# Design review: a minibinder against Marseillevirus translation initiation factor 1

The target is translation initiation factor 1 from Marseillevirus LCMAC202.

Target sequence: MNTLNFTAKNPFNPVNIDEDDQKTYKLHLHVQQRNARQRITTLTGLPNTYDFKTLLKDIKKRYCCSGFVADDLKATDNRFNKLLQFTGDQRNSIAKYLVAQKVAEQKDITIHGY

Starting binder: PNYIEFLDFIDKEAENGKNDKKFEELLDELLDLFWKLLDRADDDDIDDETIQQIMELAIIAIKTKNVELIEKVKEMFKEILN

Co-folded model of the target and the binder:
Amino acid sequence: MNTLNFTAKNPFNPVNIDEDDQKTYKLHLHVQQRNARQRITTLTGLPNTYDFKTLLKDIKKRYCCSGFVADDLKATDNRFNKLLQFTGDQRNSIAKYLVAQKVAEQKDITIHGY
Amino acid sequence: PNYIEFLDFIDKEAENGKNDKKFEELLDELLDLFWKLLDRADDDDIDDETIQQIMELAIIAIKTKNVELIEKVKEMFKEILN
């Protein structure tokens, strides 16, 4: 019986390198200008197992905006293949929220400008 | 549903038609209503098939550049939101 084969085989690194990013993943906030007088903020980098519904509901309530989750067609990693879009330029508000809720550290959030 | 493609389509059509202020205003109103529809879909109040059908109808109407047809689509969005 090969008992060395399962969960205890990497106690120092409980996952291999591919899974150590559960706490340290890079988040990106982009803004784009619509032709109307509106802007849209896009958040990428959260793992696809995240509770997006709760996150969306809280952000939309706090910052009085609309938003949705969608597939990120540009993603190359199936673990991070979702994006969130929100009405308005919510880059700074969302970054502050994510740090306050301990979803990410400021150093792991990149705010992209115009 | 392909929300991002729809939003990109509306933005492109608004840019193409910005010499027609009524057309541009209608597209802005449709976008505002569409965001509300997305919020309702996020709450599971509207199914994906319904959202897909109204997006396709809006695309057809907007491609005609017919203000009267676009007004009818706008009223349909409002009826769904009620």
């Amino acid at each position: 019986m090969n008992t060395l084969n399962f969960t205890a085989k990497n106690p120092f690194n409980p996952v291999n390198i591919d899974e150590d990013d559960q706490k340290t993943y890079k988040l990106h906030l982009h803004v784009q200008q619509r032709n109307a007088r509106q802007r849209i903020t896009t958040l990428t980098g959260l793992p696809n197992t995240y509770d997006f519904k709760t996150l969306l509901k809280d952000i939309k309530k706090r910052y009085c905006c609309s938003g949705f989750v969608a597939d990120d067609l540009k993603a190359t990693d199936n673990r991070f293949n979702k994006l969130l879009q929100f009405t308005g330029d919510q880059r700074n508000s969302i970054a502050k929220y994510l740090v306050a809720q301990k979803v990410a550290e400021q150093k792991d959030i990149t705010i992209h400008g115009y | 549903p392909n929300y991002i493609e729809f939003l990109d389509f509306i933005d492109k059509e608004a840019e193409n038609g910005k010499n027609d202020k009524k057309f541009e205003e209608l597209l802005d109103e449709l976008l505002d209503l569409f965001w509300k529809l997305l919020d309702r879909a996020d709450d599971d109040d509207i199914d994906d098939e319904t959202i897909q059908q109204i997006m396709e109808l809006a695309i057809i109407a907007i491609k005609t550049k017919n203000v009267e047809l676009i007004e009818k689509v706008k009223e349909m969005f409002k009826e769904i939101l009620n």

All structures and binding outcomes here are computed predictions, not measurements.

## The interface margins

Glu15→Arg with Asp32→Asn in the binder produces looser predicted binding than the starting design, the first incumbent. Neither original residue, on helices 1 and 2 respectively, touches the target steadily, and the mutant has no reliable pose. Both substitutions remove negative charge, but contacts do not explain the loss.

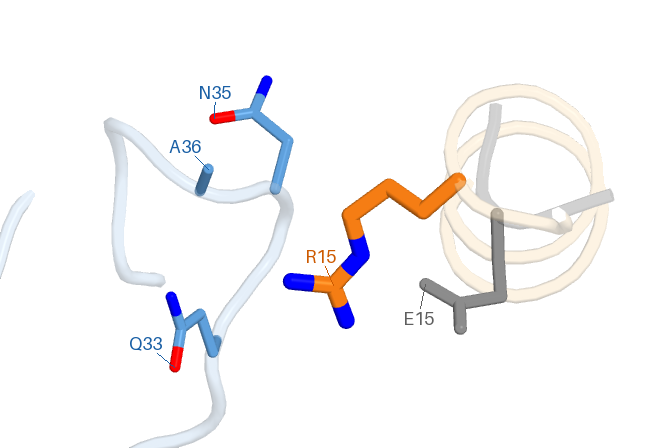
Glu15→Arg near target Gln33, Asn35 and Ala36, with the old side chain gray, the new one orange and target residues blue. Here and below, any dashes link polar atoms that lie close in one sampled model; the description keeps to bonds found in a majority of the models.

When Tyr3→Thr and Leu31→Ile are applied, binding should persist about unchanged. Threonine rests against target Phe68 as tyrosine did, so the ring seems dispensable. Ile31 merely grazes target Gln38, where leucine had no steady contact. The incumbent stays.

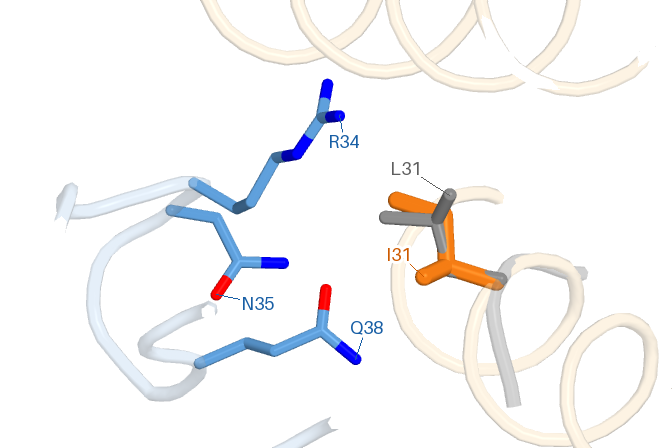
Leu31→Ile beside target Arg34, Asn35 and Gln38.

## Helix 2 against the target's sheet

Following Trp35→Phe and Asp39→Ser, the complex shows greatly improved predicted binding. Phenylalanine keeps tryptophan's contacts with target Ile40, Ser66, Phe68 and Thr87, trading Gly67 for Gln85 and Phe86. Serine gives up aspartate's salt bridge to target Lys60 and hydrogen bond to Ser66, and instead hydrogen-bonds to Lys60 and the Gly67 backbone. The smaller side chains may let helix 2 sit closer, though neither can be credited alone. Both are carried forward.

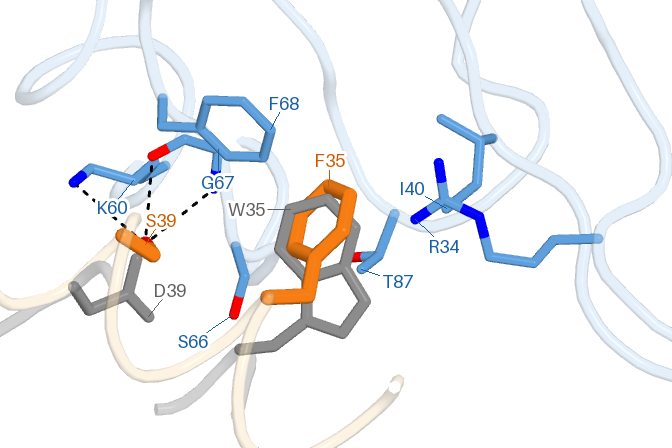
Trp35→Phe and Asp39→Ser among target Ile40, Lys60, Ser66, Gly67, Phe68 and Thr87.

The predicted outcome for Asp28→Ser with Phe35→Tyr, against the new incumbent, is a large loss. Binder Asp28 had leaned on target Asn35, and the mutant cannot be placed reliably. Tyrosine's hydroxyl may fit poorly where the plain ring nestles, but the other substitution could contribute.

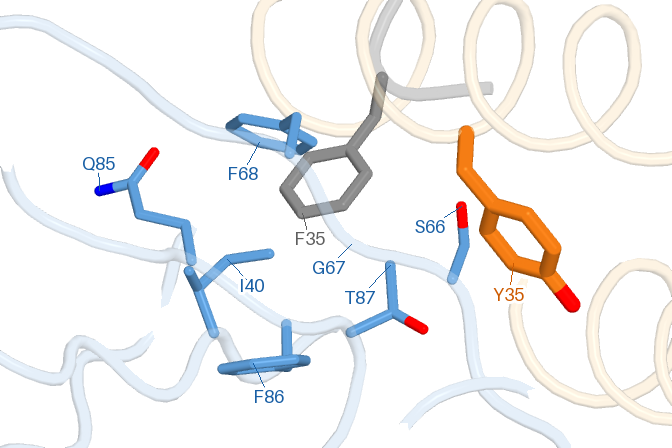
Phe35→Tyr facing target Ile40, Ser66, Phe68, Gln85, Phe86 and Thr87.

Leu31→Gly with Asp42→Gln makes a far looser predicted binder than the incumbent. Leucine had come to rest on target Arg34, and aspartate formed a salt bridge with target Lys60. No dependable pose remains. Glycine may destabilize helix 2, but this pair alone cannot separate that from the lost charge.

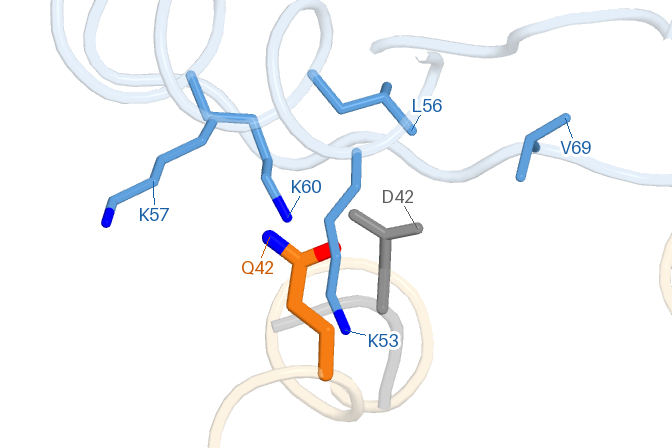
Asp42→Gln, laid onto the earlier pose, near target Lys53, Leu56, Lys60 and Val69.

## Both helices around target Phe68

Ile4→Tyr with Glu5→Gln produces much looser modelled binding than the incumbent. Isoleucine on helix 1 fits against target Phe68, Ala70, Leu83 and Gln85, whereas tyrosine reaches only Leu83 and Gln85. Gln5 just brushes target Leu73, where glutamate packed, and binder Phe35 loses target Ser66 and Phe86. A bulky ring may unseat the helices, which a new salt bridge from binder Asp11 to target Arg34 does not offset.

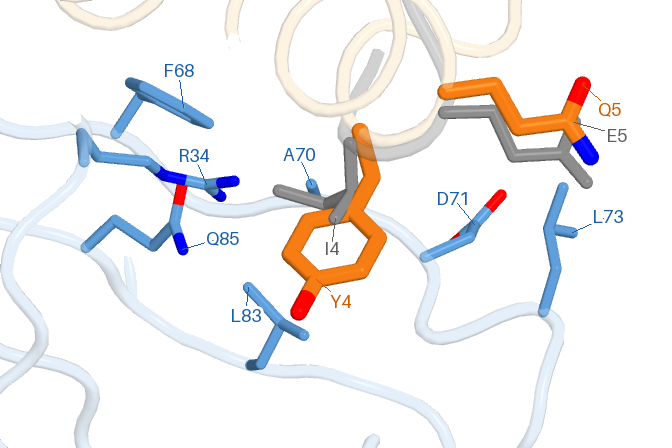
Ile4→Tyr and Glu5→Gln beside target Phe68, Ala70, Leu73, Leu83 and Gln85.

When Glu5→Gln and Asp42→Gln are applied, binding should strengthen. Gln5 keeps glutamate's contact with target Leu73. Gln42 abandons the salt bridge to target Lys60, lies against Phe68 and Val69, and hydrogen-bonds to the Val69 backbone. The longer, neutral amide seems suited to this strand edge, though it is not tested alone. Both substitutions join the incumbent, which casts suspicion on Gly31 and Tyr4 in the earlier pairs.

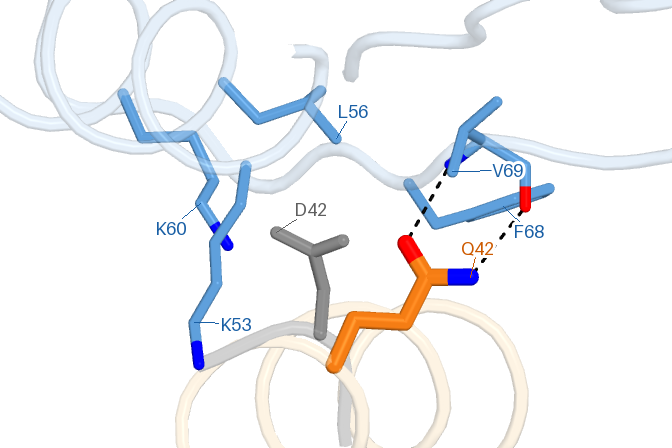
Asp42→Gln among target Lys53, Leu56, Lys60, Phe68 and Val69.

Following Asp8→Trp and Asp28→Ala, the complex shows severely impaired predicted binding. Position 8 exchanges a salt bridge with target Arg34 for packing on Leu73, while position 28 stays marginal near target Asn35. Binder Asn2 also loses target Asp71 and Leu73, and binder Tyr3 loses Ala70, suggesting that tryptophan displaces the start of helix 1.

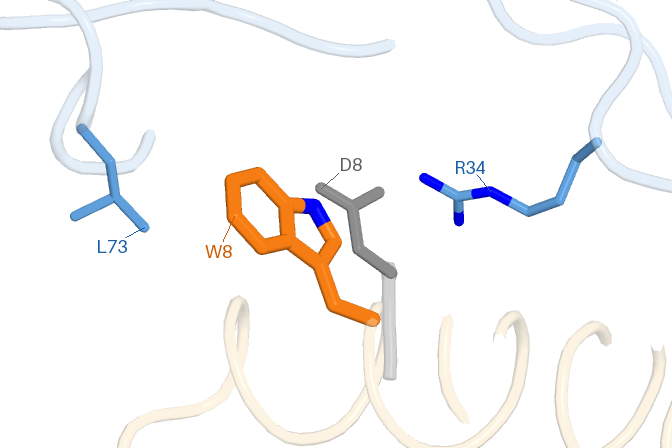
Asp8→Trp with target Arg34 and Leu73.

The computed outcome for Leu7→His with Lys36→Asp, relative to the incumbent, is a heavy loss. Leucine had pressed on target Phe68, while lysine only skimmed target Ser66. The mutant has no trustworthy pose. Polar histidine may be a poor substitute in a hydrophobic contact, although the charge reversal could also matter.

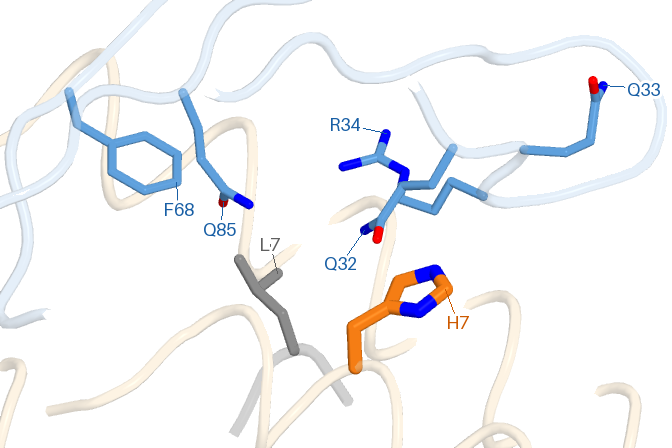
Leu7→His near target Arg34, Phe68 and Gln85.

## The Arg34 and Lys60 flanks

Leu31→Thr with Asp32→Asn makes a binder predicted to be about as tight as the incumbent, which stays. Threonine, like leucine, only grazes target Arg34 and Asn35, and position 32 moves its hydrogen bond from target Asn35 to Gln38. This tolerance hints that Arg15 caused the first mutant's loss, though the background differs.

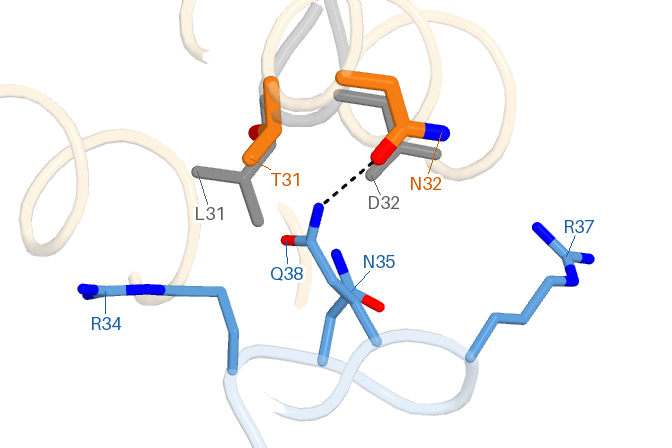
Leu31→Thr and Asp32→Asn beside target Arg34, Asn35, Arg37 and Gln38.

Gln5→Glu with Ser39→Asn produces far looser predicted binding than the incumbent. The restored glutamate still touches target Leu73. Asparagine retains hydrogen bonds to target Lys60 and Gly67, but serine's backbone hydrogen bond with Lys60 and its packing on Gly67 disappear. Binder Gln42 also loses its hydrogen bond to target Val69, so the extra bulk may lift helix 2.

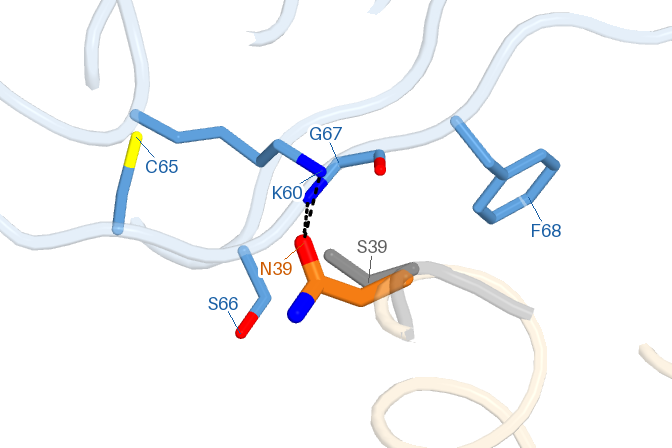
Ser39→Asn among target Lys60, Ser66, Gly67 and Phe68.

When Phe35→Tyr and Ser39→Gly are applied, binding should weaken sharply. Tyrosine hydrogen-bonds to target Arg34 and Gln85 but leaves Ser66 and Phe86, as if its hydroxyl redirects the ring. Glycine loses serine's hydrogen bonds and scarcely reaches target Lys60, Gly67 and Phe68. Smallness alone appears insufficient at position 39, though either substitution could be responsible.

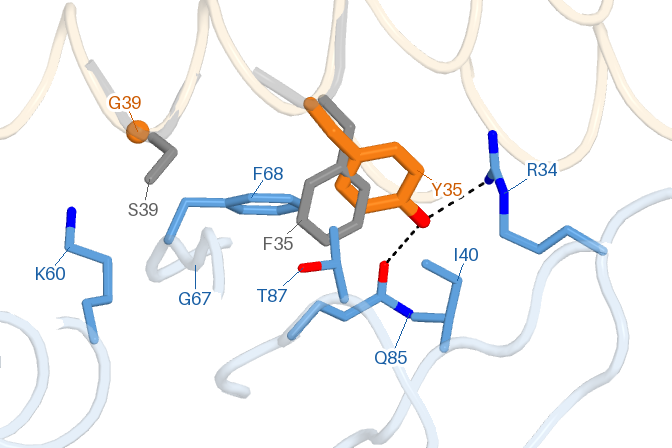
Phe35→Tyr and Ser39→Gly with target Arg34, Ile40, Lys60, Gly67, Phe68 and Gln85.

Following Asp11→Ala and Leu31→Thr, the complex shows essentially unchanged predicted binding, and neither is kept. Alanine drops aspartate's faint contact with target Arg34, while threonine settles against that arginine more fully than leucine. Both positions look peripheral.

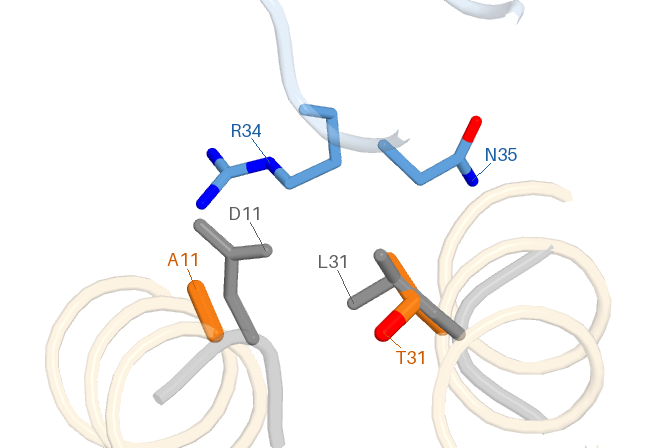
Asp11→Ala and Leu31→Thr beside target Arg34 and Asn35.

## The Phe68 patch and strand edge

The predicted outcome for Leu7→Asn with Phe35→Met, against the incumbent, is a steep loss. Both original residues cover target Phe68, and the mutant has no settled pose. Asparagine is polar and methionine lacks a flat, rigid ring, so either could undermine this hydrophobic cluster.

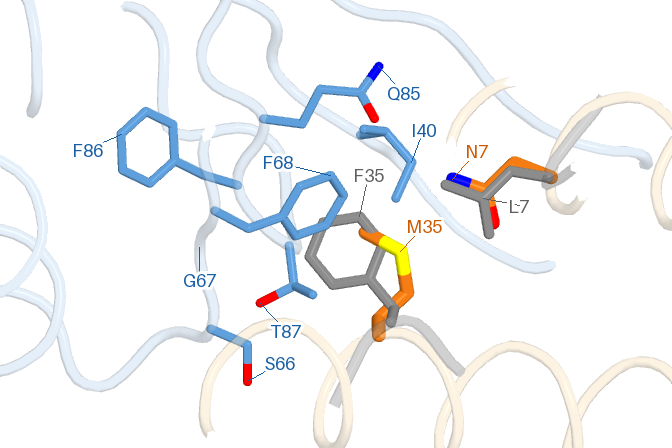
Leu7→Asn and Phe35→Met near target Ile40, Phe68, Gln85, Phe86 and Thr87.

Ile4→Tyr with Ser39→His makes a much looser predicted binder than the incumbent. Rings replace the isoleucine against target Phe68 and Leu83 and the serine between target Lys60 and Gly67. No convincing pose results. Crowding would fit the earlier losses with larger residues at each site.

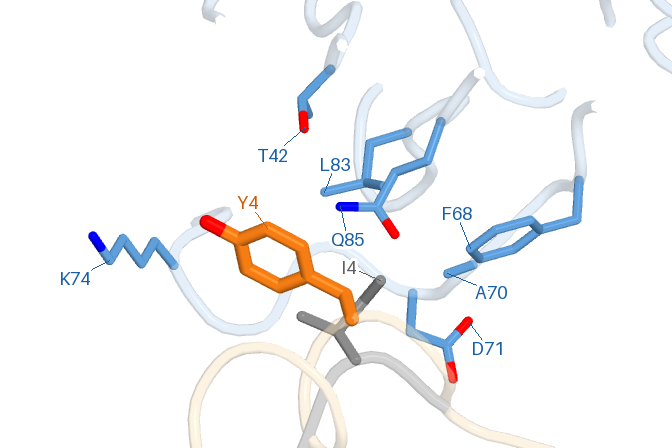
Ile4→Tyr beside target Phe68, Ala70, Leu83 and Gln85.

Leu7→Tyr with Gln42→Arg produces far looser computed binding than the incumbent. Leucine had contacted target Phe68, and glutamine the Val69 backbone. With no reliable pose, the cause is uncertain: tyrosine may be too large, and arginine may be repelled by nearby target lysines.

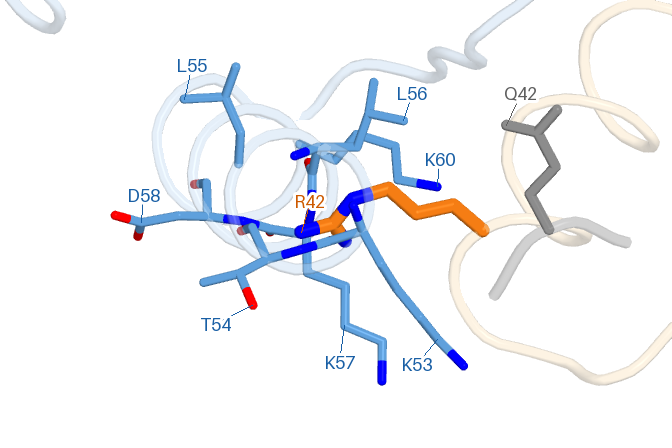
Gln42→Arg, laid onto the earlier pose, near target Lys53, Leu56, Lys57 and Lys60.

## What the target wants

The best design carries Glu5→Gln, Trp35→Phe, Asp39→Ser and Asp42→Gln, and is predicted to bind far better than the start.

Final binder: PNYIQFLDFIDKEAENGKNDKKFEELLDELLDLFFKLLSRAQDDDIDDETIQQIMELAIIAIKTKNVELIEKVKEMFKEILN

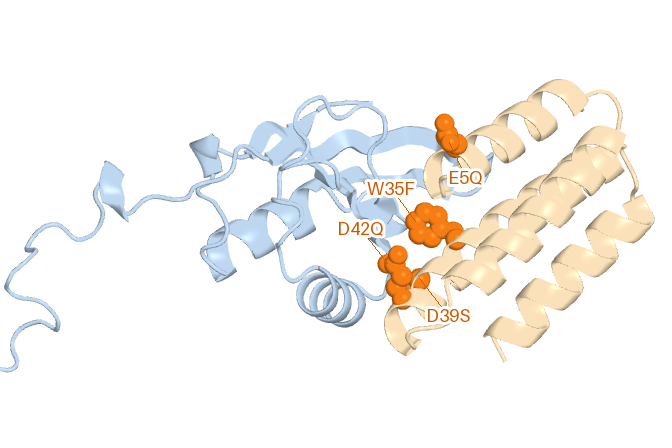
The final complex, with the target pale blue, the binder pale orange and side chains that differ from the start as orange spheres.

Every substitution was tested in a pair, so preferences at single positions are inferences. The predictions favor a hydrophobic cluster around target Phe68, with aliphatic Ile4, Leu7 and Leu38 on the binder and a plain phenyl ring at position 35. Beside it they favor neutral hydrogen-bonding residues: a small serine at 39 for target Lys60 and Gly67, and glutamine at 42 for the Val69 backbone.

At the rim, binder Asn2 and Gln5 meet target Leu73, while binder Asp8, Asp43 and Asp45 pair with target Arg34, Lys60 and Lys53 respectively. Binder positions 3, 11, 31 and 32 appear to tolerate modest changes.

The predictions argue against bulky rings at binder positions 4 and 8, polar or aromatic replacements for Leu7, and tryptophan, tyrosine or methionine at 35. They also disfavor glycine at 31 or 39, anything larger than serine at 39, and arginine at 15 or 42.